Client: The target is the RNA-binding protein KhpA, from unclassified Elusimicrobiota.

Target sequence: MKEAMCYLLNNLLEKREQAEIEYEEQGSISRFKIKVDPADRGKIIGKDGKIIRSLRNIFSIVGRKNNKKVFIEIV

Starting antibody Fv, numbered sequentially along each chain: VH: EVQLVESGGGLVQPGGSLRLSCAASGYTFSVSAMHWVRQAPGKGLEWVARVNPFFGRTSYNQKFKGRFTLSVDNSKNTAYLQMNSLRAEDTAVYYCARNWLAWWGQGTLVTVSS VL: DIQMTQSPSSLSASVGDRVTITCRSSQSISSDYGNSYLHWYQQKPGKAPKLLIYTVSNLASGVPSRFSGSGSGTDFTLTISSLQPEDFATYFCSQLYYPPVTFGQGTKVEIK

Structure prediction before any mutation:
Amino acid sequence: MKEAMCYLLNNLLEKREQAEIEYEEQGSISRFKIKVDPADRGKIIGKDGKIIRSLRNIFSIVGRKNNKKVFIEIV
Amino acid sequence: EVQLVESGGGLVQPGGSLRLSCAASGYTFSVSAMHWVRQAPGKGLEWVARVNPFFGRTSYNQKFKGRFTLSVDNSKNTAYLQMNSLRAEDTAVYYCARNWLAWWGQGTLVTVSS
Amino acid sequence: DIQMTQSPSSLSASVGDRVTITCRSSQSISSDYGNSYLHWYQQKPGKAPKLLIYTVSNLASGVPSRFSGSGSGTDFTLTISSLQPEDFATYFCSQLYYPPVTFGQGTKVEIK
Repeated sequence: MKEAMCYLLNNLLEKREQAEIEYEEQGSISRFKIKVDPADRGKIIGKDGKIIRSLRNIFSIVGRKNNKKVFIEIV
Repeated sequence: EVQLVESGGGLVQPGGSLRLSCAASGYTFSVSAMHWVRQAPGKGLEWVARVNPFFGRTSYNQKFKGRFTLSVDNSKNTAYLQMNSLRAEDTAVYYCARNWLAWWGQGTLVTVSS
Repeated sequence: DIQMTQSPSSLSASVGDRVTITCRSSQSISSDYGNSYLHWYQQKPGKAPKLLIYTVSNLASGVPSRFSGSGSGTDFTLTISSLQPEDFATYFCSQLYYPPVTFGQGTKVEIK
């Protein structure tokens, strides 16, 4: 799950070295908090939020395979 | 509970070297970025460096011009700050911090004096 | 590098006073989406900084509601609505928007 997020962000972000991720698990909940360079925020959110919604859908599916509810927050 | 414990501080002569450690627990070390921040006695805070194990990258404050090297050992959940060519002005408490500087360790004192 | 300038450098106040500290960045740190990575910290002598406010206005866990933050662009404010004995400390702002991370010089709040 973390490796998949790394792969997606490395291919999506221009200023990858400026990105920070916090990952926490509390019981069945997995939470990603993602900070990116301001120039990359539009890339991760996408037009009308389409990219961030797609990320949330993908990780919701991956999370269910591991009995986790996954939340993604762009900080 | 998140815990960050710095160690390795002490007295060193000018020109000397010292390696600081930041041992971490209570979160996924291999994903989260780790920062080093220092504070000279009676002075403000100064950012030193960041490692992002998730992207395999480090960033440094250019003020230190290659004298400091940050590394990680994911098997020990530990970040290291190698400090070389130390000067009196490097005397400070060195903190490690994570989660966008929300969680700080207790700090370790480095004194550079003859 | 983004310079962070705090005002005042020190102040004296009594318990119950309203205290306002300002922080100014040398350039805008607000995104098009309204987010600014500006944090406020409290530091007592011999202790590590403690997060008070993250992302301009969000209280960190366990921080009393007498603390509040506001601002945008280049101008940011920390307010303590009614100063308590445990609030005498030094306060720092920090920006994490553009590297390197930079801090304000600090504001020492002292008992009058």

Consultant: All structures and binding effects here are computed predictions, not experimental findings.

Client: The first trial makes H:R50→L and H:S59→G in CDR-H2, with H: and L: marking the antibody's heavy and light chains and bare residues belonging to the target. Upgrade or downgrade?

Consultant: The starting design has no reliable pose, so neither residue has known contacts. The pair is a predicted downgrade and also fails to settle, leaving the cause unclear.

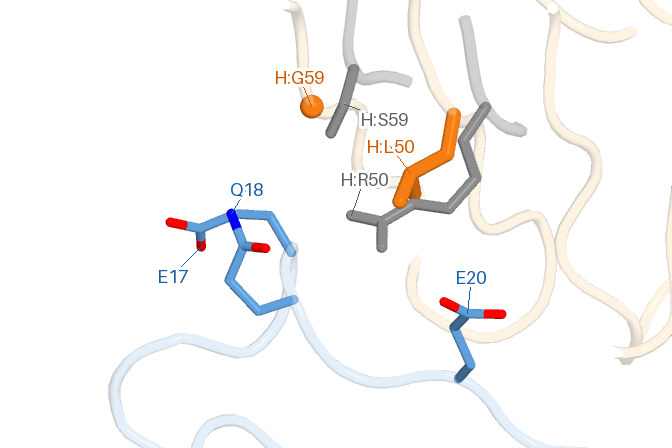
H:R50→L and H:S59→G near E17, Q18 and E20, with old side chains gray, new ones orange and target residues blue. These views use one predicted model apiece and draw its polar contacts as dashes; a bond that most other predictions lack is treated as absent in the text.

Client: Is L:Y33→A, in CDR-L1, harmful or helpful?

Consultant: The tyrosine has no established partner. Trimming it is predicted to be harmful, with no dependable pose to show why.

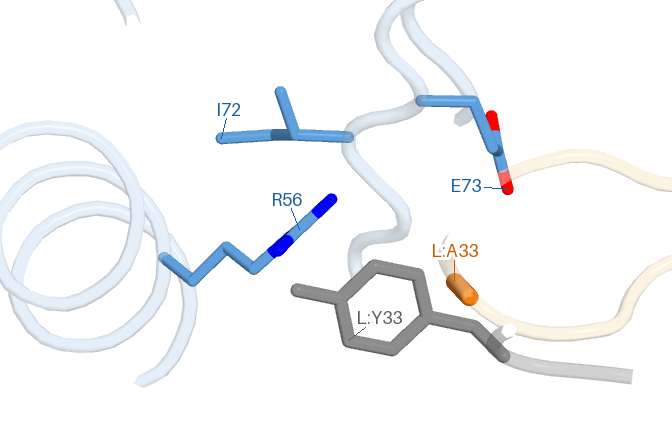
L:Y33→A overlaid near R56, I72 and E73.

Client: Gain, loss or no change from H:S59→F with H:N99→D in CDR-H3?

Consultant: Neither original residue can be placed on the target. A predicted loss, and the docking remains too uncertain to blame either edit.

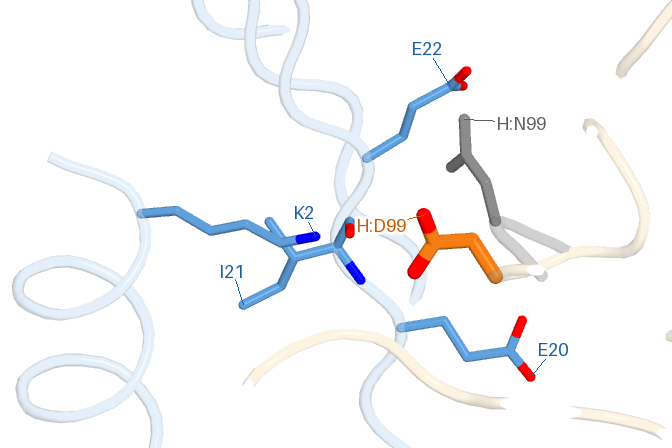
H:N99→D overlaid near K2, E20, I21 and E22.

Client: What do H:F55→Q, H:R98→Y and H:N99→R do to affinity?

Consultant: Their starting contacts are likewise unknown. Together they reduce predicted affinity, without a trustworthy complex to interpret.

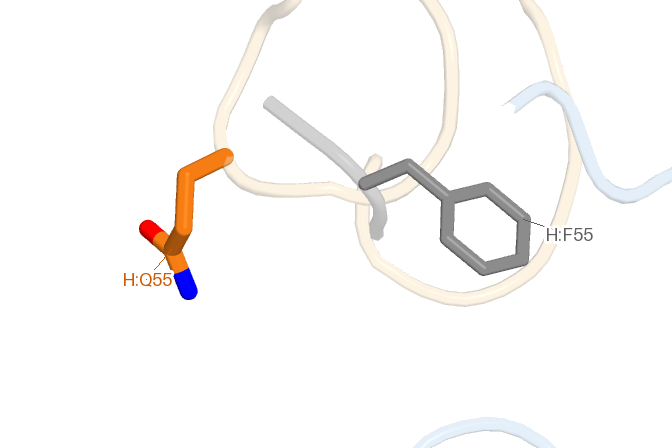
H:F55→Q overlaid, with no target residue close enough to draw.

Client: Are H:R57→N and H:R98→I an upgrade or a downgrade?

Consultant: Both remove arginines whose partners are undefined. A predicted downgrade, still without a settled pose, so the starting sequence remains the working design.

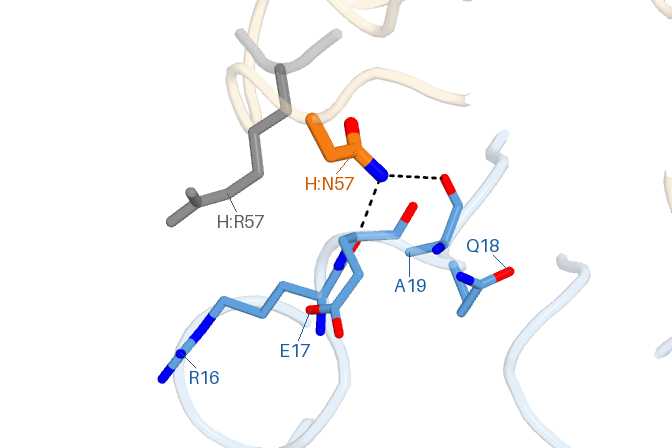
H:R57→N near R16, E17, Q18 and A19.

Client: H:R57→Y and L:Y33→L revisit two positions without known contacts. Harmful or helpful?

Consultant: Helpful, in the predictions, and a credible pose appears. H:Y57 hydrogen-bonds to N10 and R16 and lies against R16 and E17, while L:L33 grazes R41 and I45. Tyrosine plausibly suits this polar patch by offering a packing surface and a hydroxyl without bringing positive charge near R16. Credit cannot be divided, and both edits enter the working design.

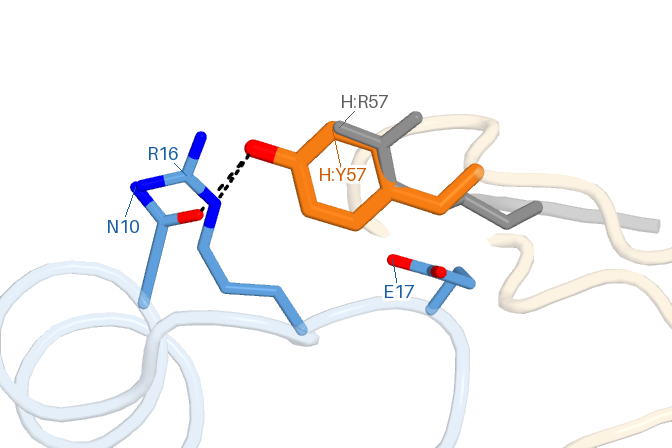
H:R57→Y beside N10, R16 and E17.

Client: L:S31→D changes a serine brushing R41, and L:P99→D a CDR-L3 proline resting on Q18. Gain, loss or no change?

Consultant: A predicted gain, so both stay. L:D99 hydrogen-bonds to Q18, which proline's side chain cannot do. L:D31 still only brushes R41, though their opposite charges may help. Elsewhere, H:W100 picks up V75 and L:Y37 picks up P38, while H:R50 loses its salt bridge to E20.

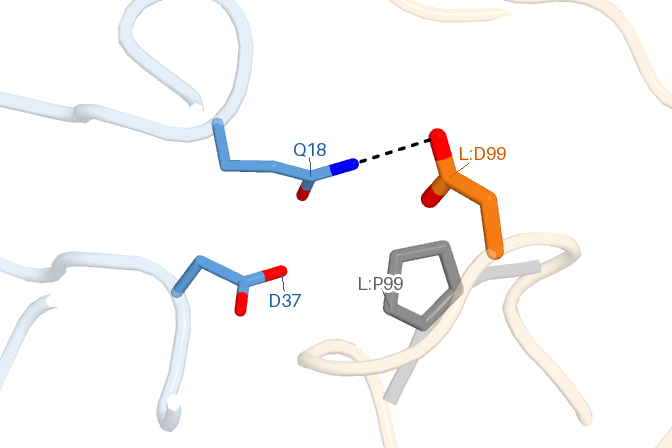
L:P99→D near Q18 and D37.

Client: H:S32 in CDR-H1 hydrogen-bonds to the I21 backbone, and L:Y37 leans on P38. What do H:S32→Y and L:Y37→R do to affinity?

Consultant: They sharply reduce predicted affinity, and the pose becomes unreliable. Tyrosine may be too large for a spot so close to the target's strand, or arginine may sit badly near K35 and R41. This trial cannot separate them.

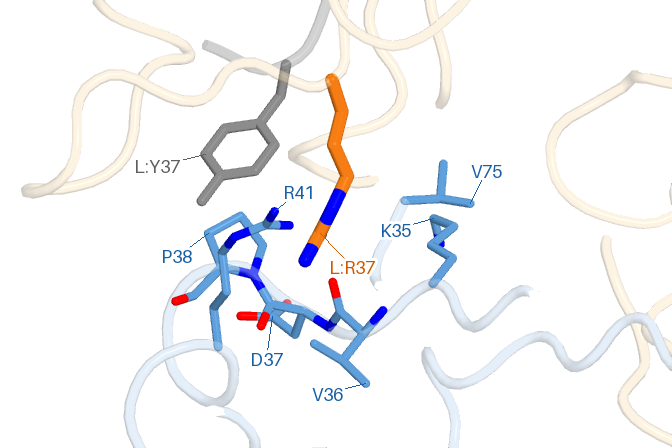
L:Y37→R overlaid near K35, V36, D37, P38, R41 and V75.

Client: H:N99 hydrogen-bonds to E22 and the I21 backbone, L:N35 touches R41, and L:Y98 touches P38. Are H:N99→S, L:N35→Q and L:Y98→S an upgrade or a downgrade?

Consultant: A predicted upgrade, and all three carry forward. H:S99 keeps those bonds and adds packing and a bond from its own backbone to E22. L:Q35 retains R41 and hydrogen-bonds to the V75 backbone, while L:S98 has no lasting contact. The shorter serine may let CDR-H3 approach the strand, and the longer glutamine may supply reach, but neither is tested alone.

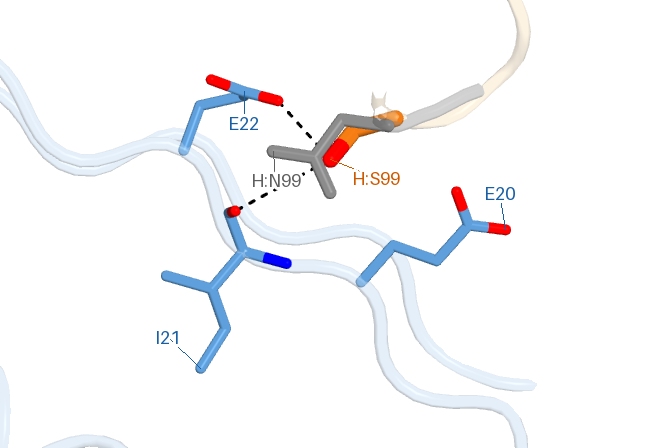
H:N99→S beside E20, I21 and E22.

Client: H:S32 and H:S99 now both bond to I21 and E22, and L:Y97 rests on P38. Are H:S32→T, H:S99→R and L:Y97→L harmful or helpful?

Consultant: Very harmful in the model, with no convincing pose left. Arginine might seem a natural partner for E22, but these serine sites probably have little spare room. Losing the aromatic ring against P38 could also matter.

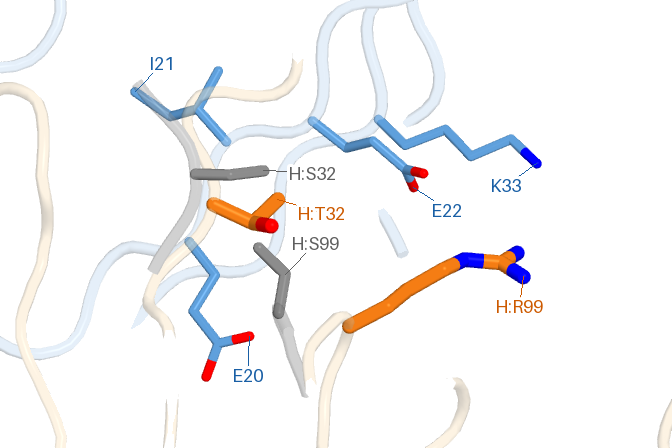
H:S99→R and H:S32→T near E20, I21, E22 and K33.

Client: H:F55 packs against helix residues C6, Y7 and N10, and L:Y97 against P38. Gain, loss or no change from H:F55→L with L:Y97→T?

Consultant: A large predicted loss. H:L55 keeps C6 but trades Y7 and N10 for I21, and H:V31 slips off K2 and C6. L:T97 still reaches P38. Smaller side chains probably cover the helix and proline less well than flat rings, though their shares are unknown.

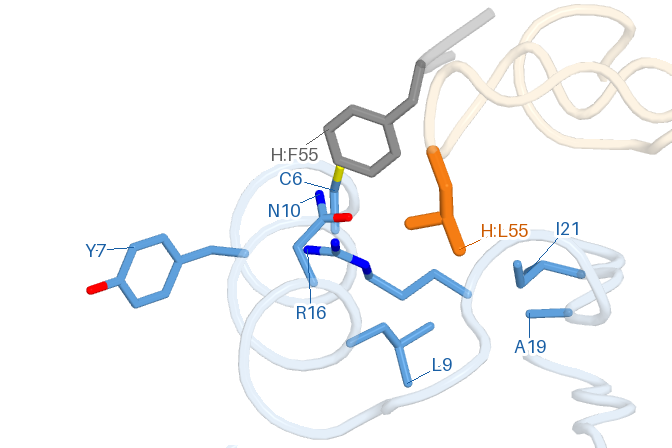
H:F55→L among C6, Y7, L9, N10, R16, A19 and I21.

Client: H:P53 makes no persistent target contact. What does H:P53→A do to affinity?

Consultant: It raises predicted affinity and joins the working design. Alanine has no persistent contact either, but H:T28 gains packing on Y23 and H:S99 on E20, while H:S32 loses its I21 bond and H:R98 its packing on E22. The effect looks indirect, perhaps because removing proline lets CDR-H2 relax.

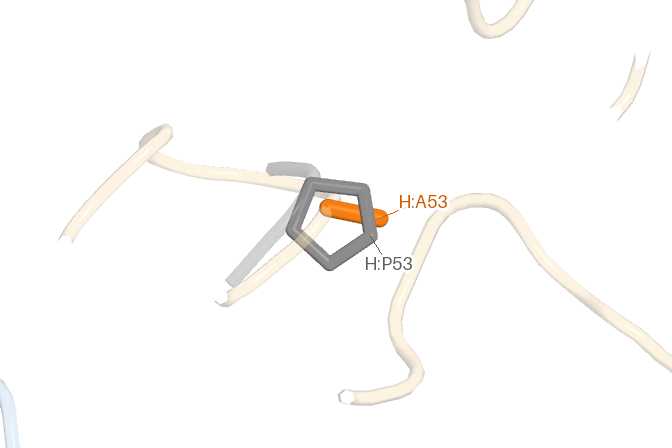
H:P53→A, with no target residue close enough to draw.

Client: H:S30 just reaches K2, and framework residue L:Y54 skims E73 and V75. Are H:S30→E and L:Y54→N an upgrade or a downgrade?

Consultant: A large predicted downgrade. H:E30 forms a salt bridge with K2, but H:T28 loses its hold on K2 and Y23, and L:N54 has no stable contact. The new charge pair apparently cannot repay what is lost, whichever edit is responsible.

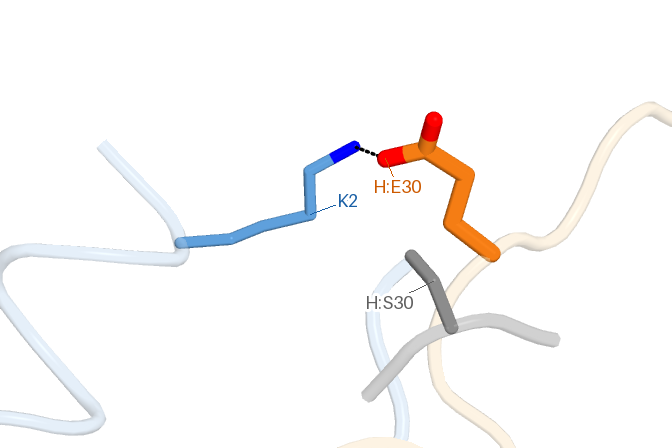
H:S30→E beside K2.

Client: Is L:Y54→V alone, at that light contact with E73 and V75, harmful or helpful?

Consultant: Harmful, by prediction. Valine only skims V75, and H:S99 loses packing on E20, although H:R98 and H:W103 gain some on E22. Such faint contacts explain little; the tyrosine may help support neighbouring loops, which would fit the asparagine result too.

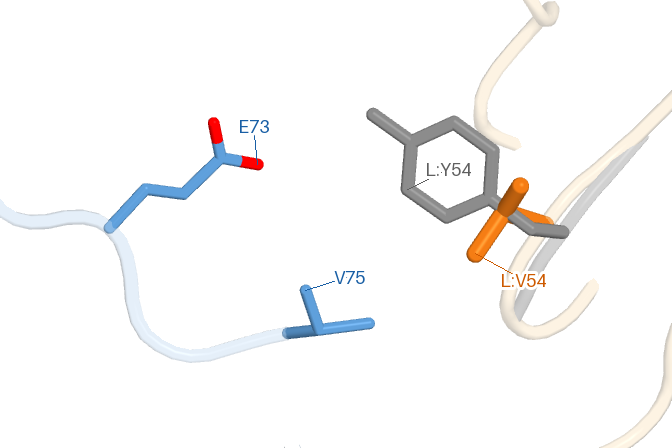
L:Y54→V near E73 and V75.

Client: L:Y37 now packs against K35 and P38. Gain, loss or no change from L:Y37→R by itself?

Consultant: Essentially no predicted change, so tyrosine stays. Arginine keeps P38 and bonds to the V36 backbone, but sits near positively charged R41. H:R50 regains its E20 salt bridge, while L:Q35 and L:L96 lose their bonds to V75 and K35. These shifts seem to cancel. That points to H:S32→Y as the earlier culprit, although the working design has since changed.

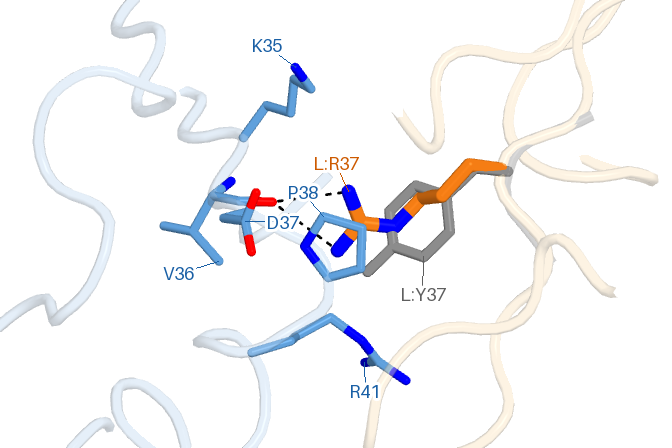
L:Y37→R near K35, V36, D37, P38 and R41.

Client: H:Y27 grazes E22, while H:R50 bonds to Q18 and packs against E20. What do H:Y27→E and H:R50→F do to affinity?

Consultant: Predicted affinity falls steeply, and the pose is no longer dependable. Glutamate could repel E22, and phenylalanine offers neither a hydrogen-bonding side chain for Q18 nor positive charge near E20. Either could be responsible.

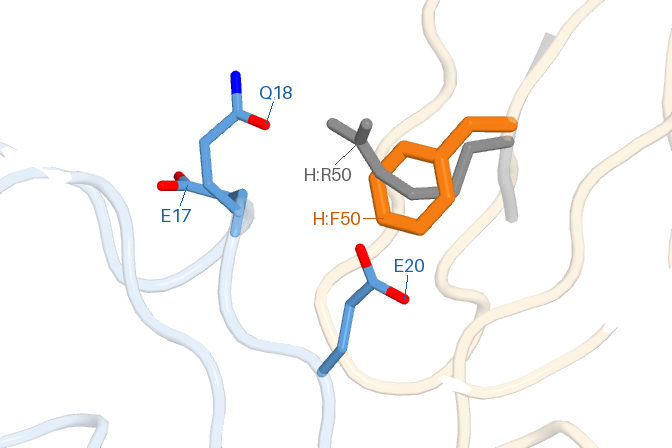
H:R50→F near E17, Q18 and E20.

Client: H:F54 covers E3, C6 and Y7, while H:Y57 bonds to N10 and lies against R16 and E17. Are H:F54→W and H:Y57→K an upgrade or a downgrade?

Consultant: A large predicted downgrade. H:W54 keeps C6 but moves toward K2 and I21, and H:K57 retains only E17. H:S30 and H:S32 gain backbone bonds to the strand, yet H:T28 and H:V31 lose their helix packing. The larger ring may shift the fit, while lysine restores positive charge near R16.

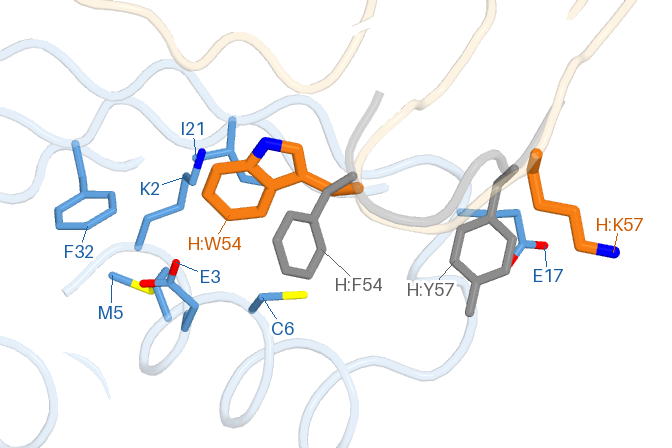
H:F54→W and H:Y57→K among K2, E3, M5, C6, E17, I21 and F32.

Client: Which design comes out best overall?

Consultant: The one carrying H:P53→A, H:R57→Y, H:N99→S, L:S31→D, L:Y33→L, L:N35→Q, L:Y98→S and L:P99→D. It is predicted to bind far better than the start, with a well-defined interface.

Its sequence: VH: EVQLVESGGGLVQPGGSLRLSCAASGYTFSVSAMHWVRQAPGKGLEWVARVNAFFGYTSYNQKFKGRFTLSVDNSKNTAYLQMNSLRAEDTAVYYCARSWLAWWGQGTLVTVSS VL: DIQMTQSPSSLSASVGDRVTITCRSSQSISDDLGQSYLHWYQQKPGKAPKLLIYTVSNLASGVPSRFSGSGSGTDFTLTISSLQPEDFATYFCSQLYSDPVTFGQGTKVEIK

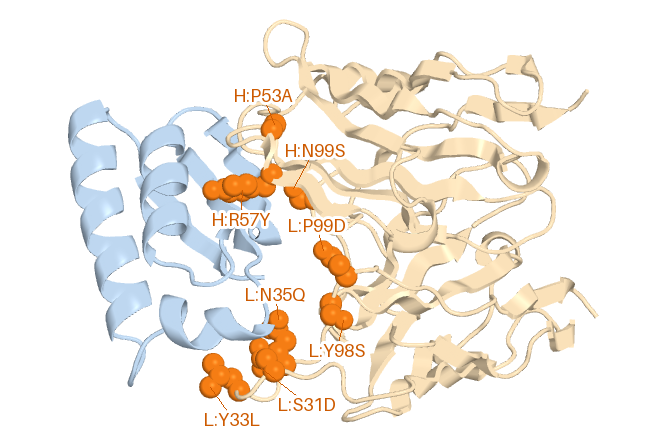
The final complex, with the target pale blue, the binder pale orange and changed side chains as orange spheres.

Client: What does this target want from a binder?

Consultant: The predictions favor aromatic cover of the helix around C6, Y7 and N10, supplied by H:F54 and H:F55, with H:Y57 extending to R16 and E17. H:T28 and H:V31 pack against K2.

Along the acidic strand, they favor small polar residues at H:32 and H:99, both bonding to E22. H:R98 adds a salt bridge to E22, H:H35 bonds to E20, and H:W100 spans E20, E22, K33, K35 and V75. Q18 takes hydrogen bonds from H:R50 and L:D99.

Around P38 and R41, the favored arrangement has L:Y37 and L:Y97 against the proline, with L:L33, L:Q35 and a salt-bridging L:D31 against the arginine. L:37 also tolerates arginine. Behind the contacts, alanine is preferred to proline at H:53, and tyrosine to valine at L:54.

The predictions argue against bulk at the two heavy-chain serines, resizing the helix-facing rings, or making H:50 hydrophobic, though those warnings rest on combined edits. A new salt bridge is no guarantee of improvement when established packing is lost alongside it.